# Mutating an antibody Fv against an MmcQ/YjbR family DNA-binding protein

Target, an MmcQ/YjbR family DNA-binding protein from Gemmatimonadota: MSAADLPADAGPPADRNALDRVRAICLSLPEAFEQAAWGEPTFRVRKKIFAMHASAGTHHGRGRDGLWCAAPVGVQQMLVRARPDAYFIPPYVGVKGWIGIHIDAVDDAELRGLIIQSYCRIAPRKLQALVED

Starting Fv, numbered sequentially along each chain: VH: EVQLQESGPSLVKPSQTLSLTCSVTGDSITSGAWSWIRKFPGNKLEYMGYIYYDGSTFYHPSLKSRISITRDTSKNQHYLQLSSVTTEDTATYYCANYYSDYWGEGTLVTVSA VL: DIVLTQSPATLSVTPGDSVSLSCRASQSVSFALHWYQQKSHESPRLLIKYRKALVSGIPSRFSGSGSGTDFTLSINSVETEDFGMYFCQQRYTLLLTFGGGTKLEIK

Co-folded model of the target and the binder:
């Protein structure tokens, strides 16, 4: 029933809901897998989380689906300052410099870049090499 | 080691519903995601859809009006139903894990009057 | 849908020949391209993940290269056990798709 909880059909790629967009990107990455934590999807490599979905209905989402990703030092502050409508400081992991993304405020290219950046900070170097050219 | 096995009728009449079972051993279907794939005469492969660990699904857009993938976690089985079949649905049907490194043996389903 | 076009459709070779099989994507699939082998009466067998990562147990005569839209599976010195169908698969989008296949057959 979980995908049936989504407000709209997954239709063509341009009409897909936030979680389907995140799944397409995250699950394309080497050894990435999805696992629930606290009732929310998390995306992991070698047991470590590199992306965490936050449903629109949670108090952290304010009616918008969010994704939390690891980020390089300083990037969280820069993104939130530059684009506060798209980026926020997530709870719990924000103190570690993770970035919160309002998924509806970014296109797939930007979302993919942020997810791959997080993945490469978490994954072993052997797996990182598979996503580099 | 993960093993998958398809079962169900090998002959289905047009307009009826094709129903198949995938039995999984060596892993729980409440982990990861599980797929149905078919191979048409002429060697064309098509992903039909998936069922995720939480019961949510994704379906091939061309099949969305006719396909249902469901599960019984107590039996560690997932199921394919394809309604309103035509002879164009004749194919070998496989179940597989999401990464497709474990496949069932496949079962030929013929749609014929 | 991302369409994968494999060429040639049929490749006739003598054991010992070295060959290359092509897979071209209708749009970039970046690194997310896998290769499968399927012999008669068998299920598909994963050979190569992510354009170039050889699966454990697959002979080293198989290799893969490419990125974006153009990918190649190479077999150095084909052996008799290598004859069969070869499929590429993209995993870049949620709707996974396969190429139409290349049949590798004995000349």
């Amino acid at each position: 029933m979980s995908a049936a909880d989504l407000p709209a059909d997954a239709g063509p790629p341009a009409d897909r809901n936030a979680l389907d967009r995140v799944r397409a990107i995250c699950l394309s990455l080497p050894e990435a897998f999805e696992q629930a934590a606290w009732g929310e999807p998390t995306f992991r490599v070698r047991k470590k989380i590199f992306a965490m979905h936050a449903s629109a209905g949670t108090h952290h989402g304010r009616g918008r689906d969010g994704l939390w990703c690891a980020a390089p030092v300083g990037v969280q502050q820069m993104l939130v300052r530059a684009r506060p409508d798209a980026y926020f400081i997530p709870p719990y992991v924000g103190v570690k410099g993770w970035i919160g993304i309002h998924i509806d405020a970014v296109d797939d290219a930007e979302l993919r870049g942020l997810i791959i950046q997080s993945y490469c900070r978490i994954a072993p170097r052997k797996l990182q090499a598979l996503v580099e050219d | 080691e993960v093993q998958l096995q398809e079962s169900g009728p090998s002959l289905v009449k047009p307009s009826q519903t094709l129903s198949l079972t995938c039995s999984v051993t060596g892993d729980s279907i409440t982990s990861g995601a599980w797929s149905w794939i078919r191979k048409f005469p002429g060697n064309k492969l098509e992903y039909m859809g998936y069922i995720y660990y939480d019961g949510s699904t994704f379906y091939h857009p061309s099949l969305k009006s006719r396909i249902s993938i469901t599960r019984d976690t107590s039996k560690n089985q997932h199921y394919l139903q394809l309604s309103s079949v035509t002879t164009e649905d004749t194919a070998t049907y496989y179940c597989a894990n999401y990464y497709s490194d474990y496949w069932g043996e496949g079962t030929l389903v013929t749609v014929s009057a | 849908d991302i369409v994968l076009t494999q060429s040639p459709a049929t490749l006739s070779v003598t054991p010992g020949d070295s060959v290359s099989l092509s897979c071209r994507a209708s749009q970039s699939v970046s690194f997310a391209l896998h290769w499968y082998q399927q012999k008669s009466h068998e299920s598909p067998r994963l050979l190569i993940k992510y354009r170039k990562a050889l699966v454990s147990g697959i002979p080293s005569r198989f290799s893969g290269s490419g990125s974006g839209t153009d990918f190649t599976l190479s077999i150095n010195s084909v052996e008799t056990e290598d004859f069969g169908m070869y499929f590429c698969q993209q995993r870049y989008t949620l709707l996974l798709t396969f190429g139409g296949g290349t049949k590798l057959e004995i000349k």

All structures and outcomes here were predicted by a model, not measured in an experiment.

## Step 1: heavy p.Thr57Tyr + light p.Tyr50Gln + light p.Arg91Ile

Light Tyr50, in CDR-L2, hydrogen-bonded to the backbone of target Ser28 and Leu29 and packed against those residues, Pro30 and Leu130. Light Arg91 grazed target Ser28, while heavy Thr57 had no steady contact.

The predicted outcome was a loss of affinity, so the starting design remained the parent. The variant had no reliable pose. Losing the well-connected Tyr50 ring was a plausible cause, though the mutations were not separated.

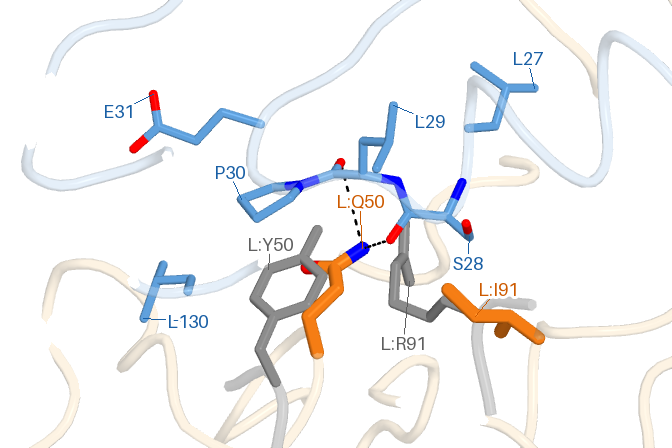
Light p.Tyr50Gln + light p.Arg91Ile near target Ser28, Leu29, Pro30 and Leu130, with old side chains gray, new ones orange and target residues blue. These views use one predicted model apiece and draw its polar contacts as dashes; the text follows the consensus of the predictions, so the two can differ.

## Step 2: heavy p.Tyr52Trp + light p.Arg91Ser + light p.Tyr92Phe

Heavy Tyr52, in CDR-H2, packed against target Arg23. In CDR-L3, light Arg91 brushed target Ser28, and light Tyr92 lay against target Arg112 and hydrogen-bonded to it.

In the model, the variant far outperformed the parent and replaced it. Heavy Trp52 kept target Arg23, reached Leu27 and hydrogen-bonded to Glu34, suggesting that its larger ring and NH donor suited the site. Light Ser91 skimmed target Ala24 and Ser28, light Phe92 retained the packing on target Arg112, and light Arg51 lost its salt bridge to target Asp133. This step alone could not apportion the credit.

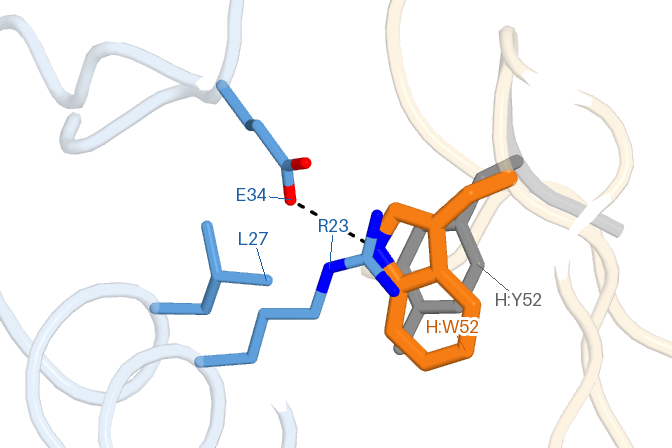
Heavy p.Tyr52Trp with target Arg23, Leu27 and Glu34.

## Step 3: heavy p.Trp52Asp + heavy p.Tyr53Met + light p.Lys52Tyr

Heavy Trp52 bridged target Arg23, Leu27 and Glu34. Its neighbor Tyr53 hydrogen-bonded to target Glu34 and packed against Glu34 and Ala36, while light Lys52 rested on target Leu130.

Predictions suggested much poorer binding, and the parent was kept. No dependable pose emerged. Removing adjacent aromatic rings and bringing a negative charge near target Glu34 could each have contributed.

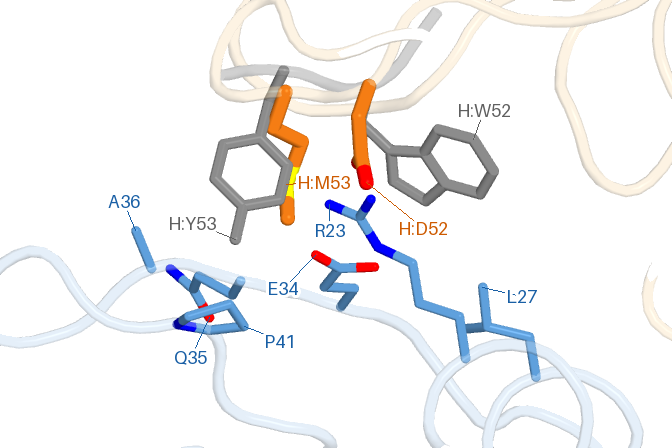
Heavy p.Trp52Asp + heavy p.Tyr53Met, overlaid on the parent's pose, with target Arg23, Leu27, Glu34 and Ala36.

## Step 4: heavy p.Trp52Tyr

This mutation restored the original tyrosine where heavy Trp52 had packed on target Arg23 and Leu27 and hydrogen-bonded to Glu34.

Per the model, it probably impaired recognition severely, and it was dropped. The variant could not be placed with confidence. Tryptophan therefore mattered alongside light Ser91 and Phe92, perhaps because tyrosine could not span the helix bearing target Leu27 and the strand bearing Glu34.

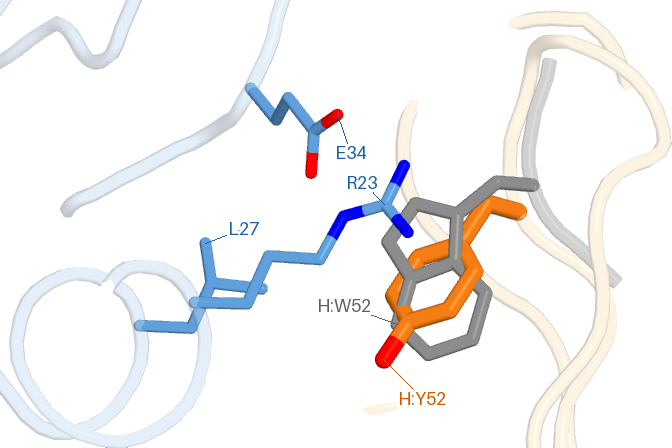
Heavy p.Trp52Tyr with target Arg23, Leu27 and Glu34.

## Step 5: heavy p.Tyr53Arg + heavy p.Phe58Leu + light p.Phe92Gly

Heavy Tyr53 lay against target Glu34 and Ala36, heavy Phe58 grazed target Asp20, and light Phe92 packed on target Arg112.

With these swaps, the Fv ended up a much weaker predicted binder, and the parent stood. Its pose was uncertain. Arginine could in principle have paired with target Glu34, but any benefit was apparently outweighed by the loss of aromatic surface.

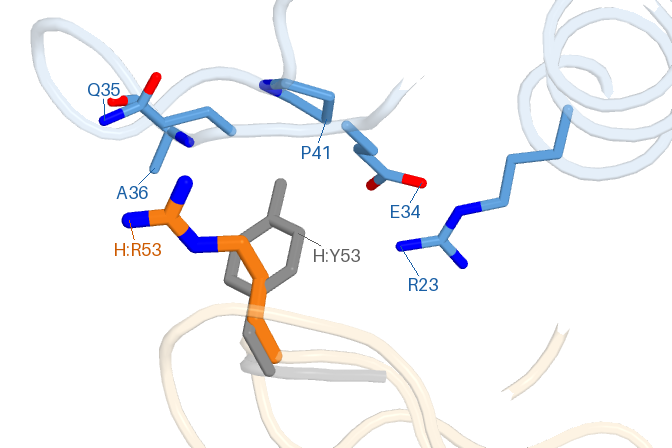
Heavy p.Tyr53Arg, overlaid on the parent's pose, with target Glu34, Gln35 and Ala36.

## Step 6: heavy p.Tyr98Phe + heavy p.Tyr99Trp + light p.Tyr50Asn

In CDR-H3, heavy Tyr98 and Tyr99 packed on target Leu27, and Tyr99 hydrogen-bonded to the backbone of target Ala32. Light Tyr50 covered target Ser28, Leu29 and Pro30, bonding to the backbone of Ser28 and Leu29.

The modelled variant seemed to bind less strongly than the parent and was discarded. The new heavy-chain rings preserved their contacts, and light Arg51 regained its salt bridge to target Asp133. Light Asn50, however, touched only target Pro30 and Leu130 and made no backbone hydrogen bonds, making its shorter reach the likeliest explanation.

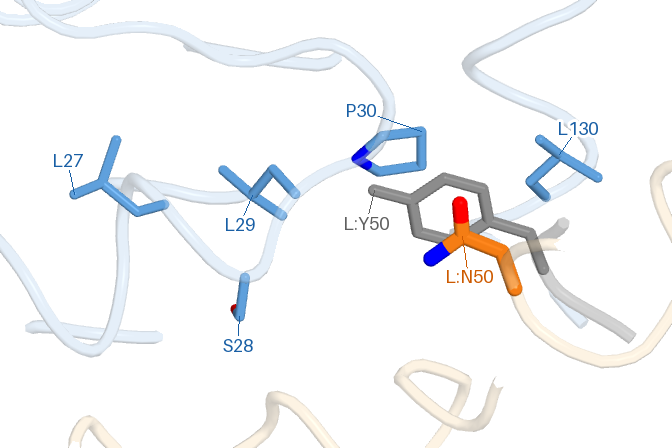
Light p.Tyr50Asn with target Ser28, Leu29, Pro30 and Leu130.

## Step 7: light p.Arg51Gly

Light Arg51, in CDR-L2, hydrogen-bonded to the backbone of target Leu130, near the C-terminus.

A large loss of affinity was predicted, leaving the parent in place. No convincing pose remained. Glycine may have loosened the loop as well as removing a positive charge near the target's acidic tail.

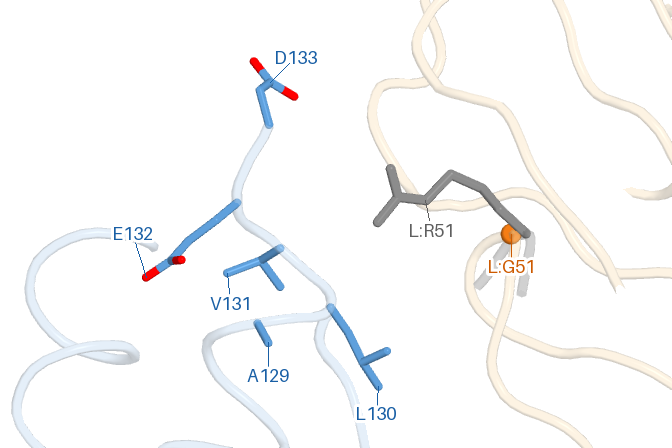
Light p.Arg51Gly with target Leu130, Glu132 and Asp133.

## Step 8: light p.Leu94Ile

Light Leu94, in CDR-L3, packed against Asp20, Arg23 and Ala24 on a target helix.

The variant fell far short of the parent in the predictions and was set aside. Its placement was unresolved. Isoleucine matches leucine in size but branches closer to the backbone, a shape that may have fitted the helix poorly.

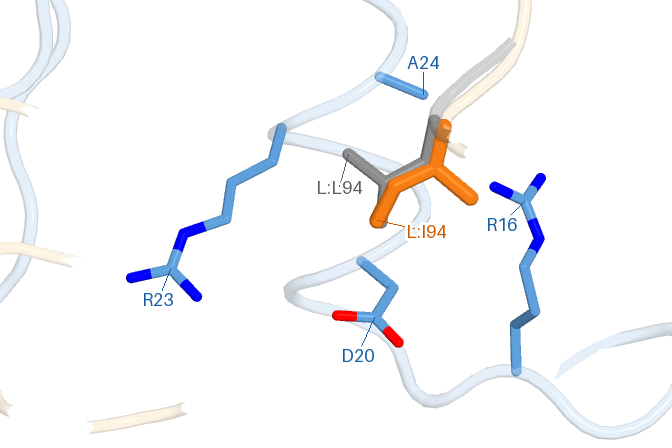
Light p.Leu94Ile, overlaid on the parent's pose, with target Asp20, Arg23 and Ala24.

## Step 9: light p.Ala32Pro

Light Ala32, in CDR-L1, made no steady contact with the target.

The calculations suggested better binding, and this variant became the parent. Light Pro32 packed against target Ser28. Its ring probably filled a small gap and may also have steadied the loop carrying light Phe31.

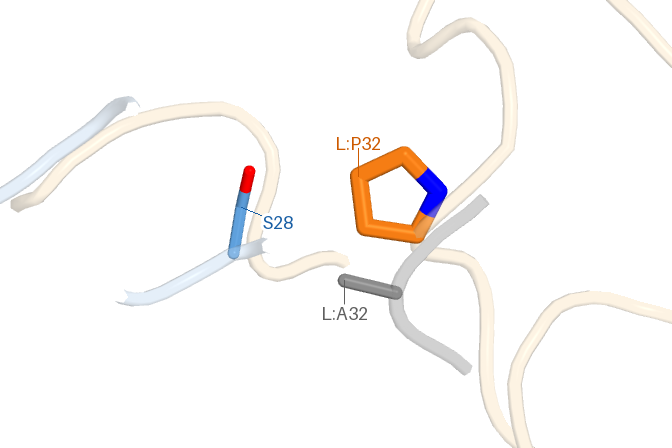
Light p.Ala32Pro with target Ser28.

## Step 10: light p.Phe31Val

Light Phe31 sat against a hydrophobic patch formed by target Leu29, Ile116 and Val131.

According to the model, valine probably weakened recognition greatly, so it was not kept. Light Val31 reached only target Val131, and the pose shifted. Light Tyr50 lost its hold on target Ser28, and light Arg51 lost a hydrogen bond to the backbone of target Glu132. Valine appeared too short to span the patch.

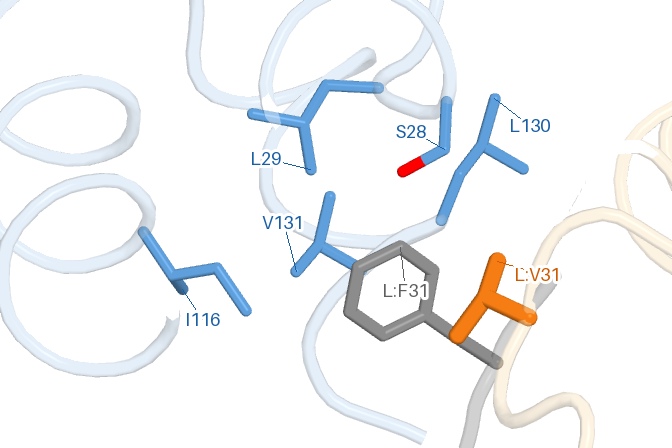
Light p.Phe31Val with target Leu29, Ile116 and Val131.

## Step 11: light p.Phe31Ile

Isoleucine, slightly longer than valine, replaced the light Phe31 ring that touched target Leu29, Ile116 and Val131.

This swap left a far weaker predicted binder, and the parent was retained. The model settled on no pose. The extra carbon apparently did not make up for a broad, flat ring.

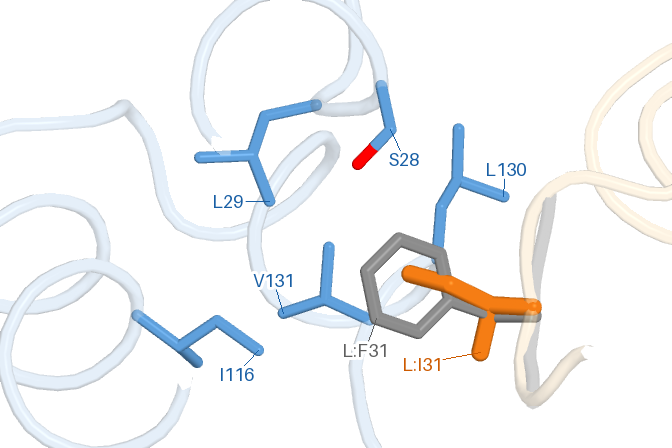
Light p.Phe31Ile, overlaid on the parent's pose, with target Leu29, Ile116 and Val131.

## Step 12: light p.Leu94Phe

An aromatic ring replaced light Leu94, which had rested on target Asp20, Arg23 and Ala24.

The variant appeared in the model to bind much less strongly than the parent and was dropped. It lacked a trustworthy pose. Together with the isoleucine result, this suggested that the site depended on leucine's particular shape.

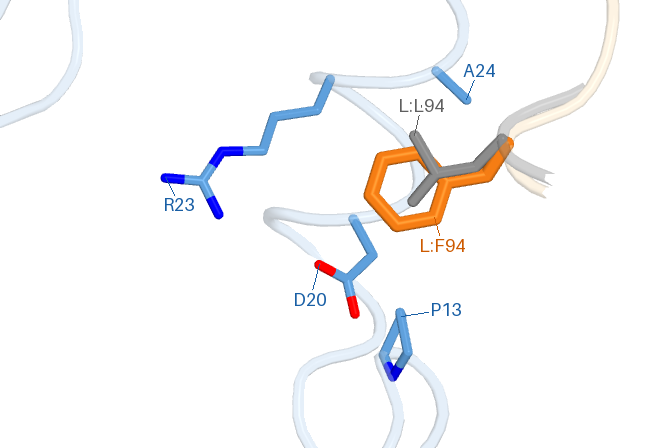
Light p.Leu94Phe with target Asp20, Arg23 and Ala24.

## Step 13: light p.Phe31Leu

Leucine took the place of light Phe31 at the patch of target Leu29, Ile116 and Val131.

The prediction was a steep loss of affinity, and the parent stayed. No pose was well supported. Because leucine lacks the early branch of valine and isoleucine, the missing ring best explained their shared outcome.

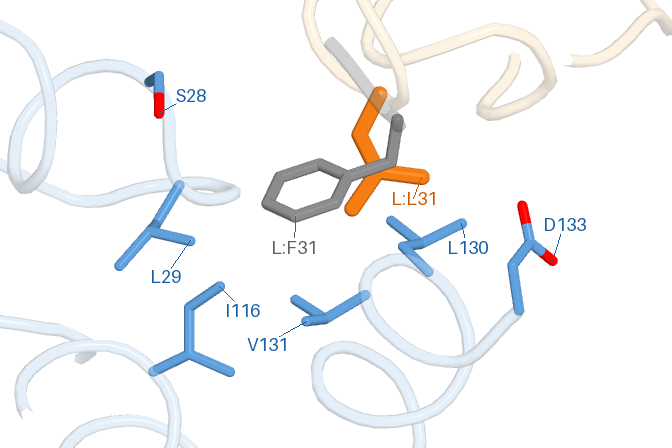
Light p.Phe31Leu with target Leu29, Ile116 and Val131.

## Step 14: heavy p.Tyr98Leu + light p.Pro32Ser + light p.Phe92Tyr

Heavy Tyr98 packed on target Leu27, and light Pro32 on target Ser28. Light Phe92 lay against target Arg112, with a backbone hydrogen bond to it.

The modelled variant underperformed the parent and was not carried forward. Heavy Leu98 and light Tyr92 kept those contacts, while light Ser32 hydrogen-bonded to the backbone of target Ser28. The pose shifted, and heavy Trp52 lost target Leu27. Heavy Tyr99 traded its bond to the backbone of target Ala32 for one to Glu34, gaining packing on Leu27 and Phe33. The new contacts seemingly did not repay the rearrangement, though no single mutation could be blamed.

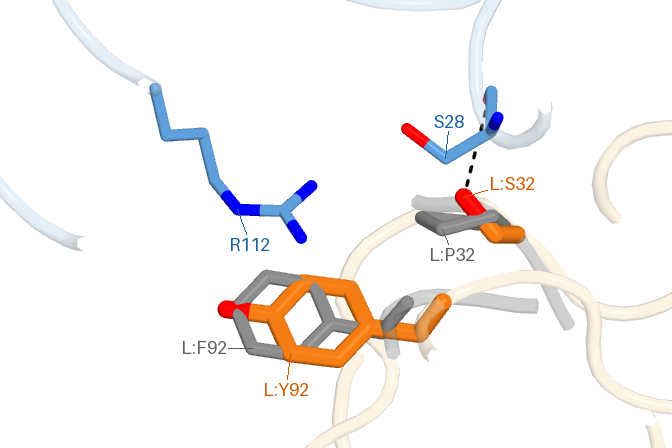
Light p.Pro32Ser + light p.Phe92Tyr with target Ser28 and Arg112.

## Step 15: light p.Leu96Met

Light Leu96, in CDR-L3, had no steady target contact.

The computed result pointed to better binding, and the variant became the parent. Light Met96 made no steady contact either, and light Leu94 stopped packing on target Arg23. The contacts did not explain the gain, although altered packing within the Fv was one possibility.

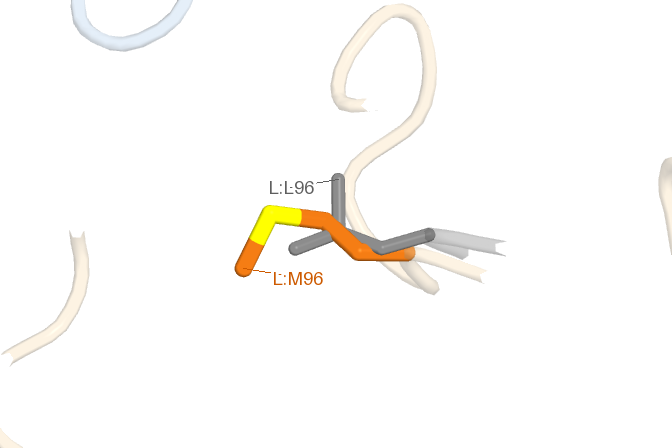
Light p.Leu96Met, with no target residue close enough to be drawn.

## Step 16: light p.Pro32His

Light Pro32 rested against target Ser28.

Per the model, histidine probably damaged recognition badly, so proline was kept. The variant had no reliable placement. The bulkier ring may have crowded a space that accommodated alanine, serine and proline.

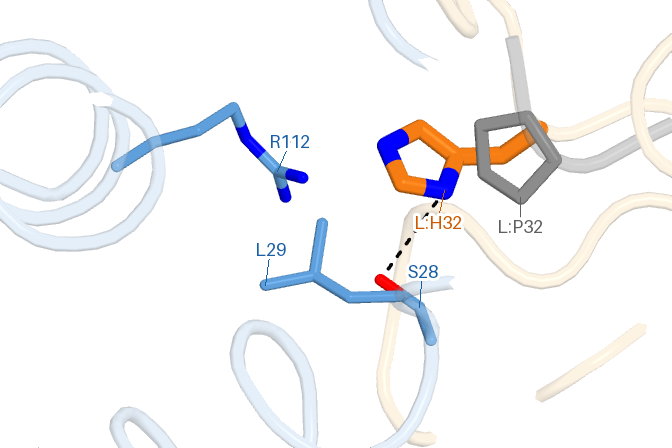
Light p.Pro32His with target Ser28, Leu29 and Arg112.

## Step 17: heavy p.Tyr53Thr

Heavy Tyr53 hydrogen-bonded to target Glu34 and packed against Glu34 and Ala36.

With threonine swapped in, the Fv became a much weaker predicted binder, and the parent was retained. Heavy Thr53 kept its contacts with target Glu34 but missed Ala36. Heavy Trp52 lost its bond to target Glu34, and light Lys52 lost target Leu130. A hydroxyl alone seemed insufficient without the ring lying along the strand.

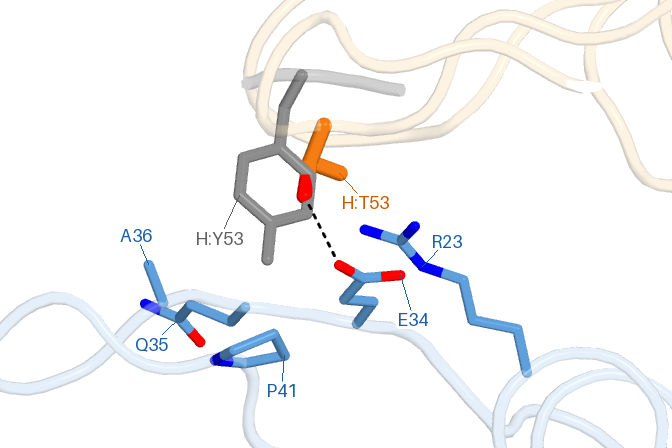
Heavy p.Tyr53Thr with target Glu34, Gln35 and Ala36.

## The resulting design

The best design came from step 15 and carried heavy p.Tyr52Trp + light p.Ala32Pro + light p.Arg91Ser + light p.Tyr92Phe + light p.Leu96Met. It was predicted to bind far better than the starting Fv, with a confidently modelled interface.

Its sequence: VH: EVQLQESGPSLVKPSQTLSLTCSVTGDSITSGAWSWIRKFPGNKLEYMGYIWYDGSTFYHPSLKSRISITRDTSKNQHYLQLSSVTTEDTATYYCANYYSDYWGEGTLVTVSA VL: DIVLTQSPATLSVTPGDSVSLSCRASQSVSFPLHWYQQKSHESPRLLIKYRKALVSGIPSRFSGSGSGTDFTLSINSVETEDFGMYFCQQSFTLLMTFGGGTKLEIK

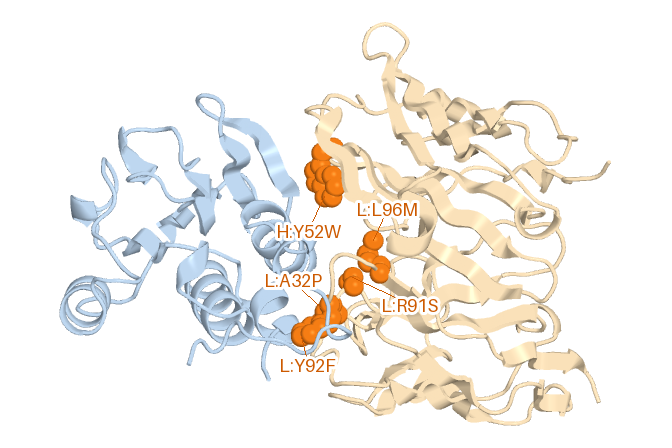
The final complex, with the target pale blue, the binder pale orange and side chains that differ from the start as orange spheres.

## What the predictions favored against this target

On the heavy chain, the predictions favored Trp52 spanning target Arg23, Leu27 and Glu34, and Tyr53 lying along target Glu34 and Ala36. Heavy Tyr98 covered target Leu27, and heavy Tyr99 bonded to the backbone of target Ala32. Heavy Asp54 and Ser56, never mutated, added a salt bridge and a hydrogen bond to target Arg23.

On the light chain, they favored an aromatic Phe31 on target Leu29, Ile116 and Val131, a compact Pro32 against target Ser28, and Leu94 against target Asp20 and Ala24. Light Arg51 held the backbone of target Leu130. Light Tyr50, bonded to the backbone of target Ser28 and Leu29, and light Phe92, on target Arg112, were also retained, but were only tested in combinations. Light Met96 helped for reasons that remained unclear.

The changes to avoid, as predicted, were smaller side chains at heavy 52 and 53, aliphatic ones at light 31, histidine at light 32, glycine at light 51, and isoleucine or phenylalanine at light 94. Shape seemed to matter more than general hydrophobicity, since even conservative swaps at the main contacts were costly in the model.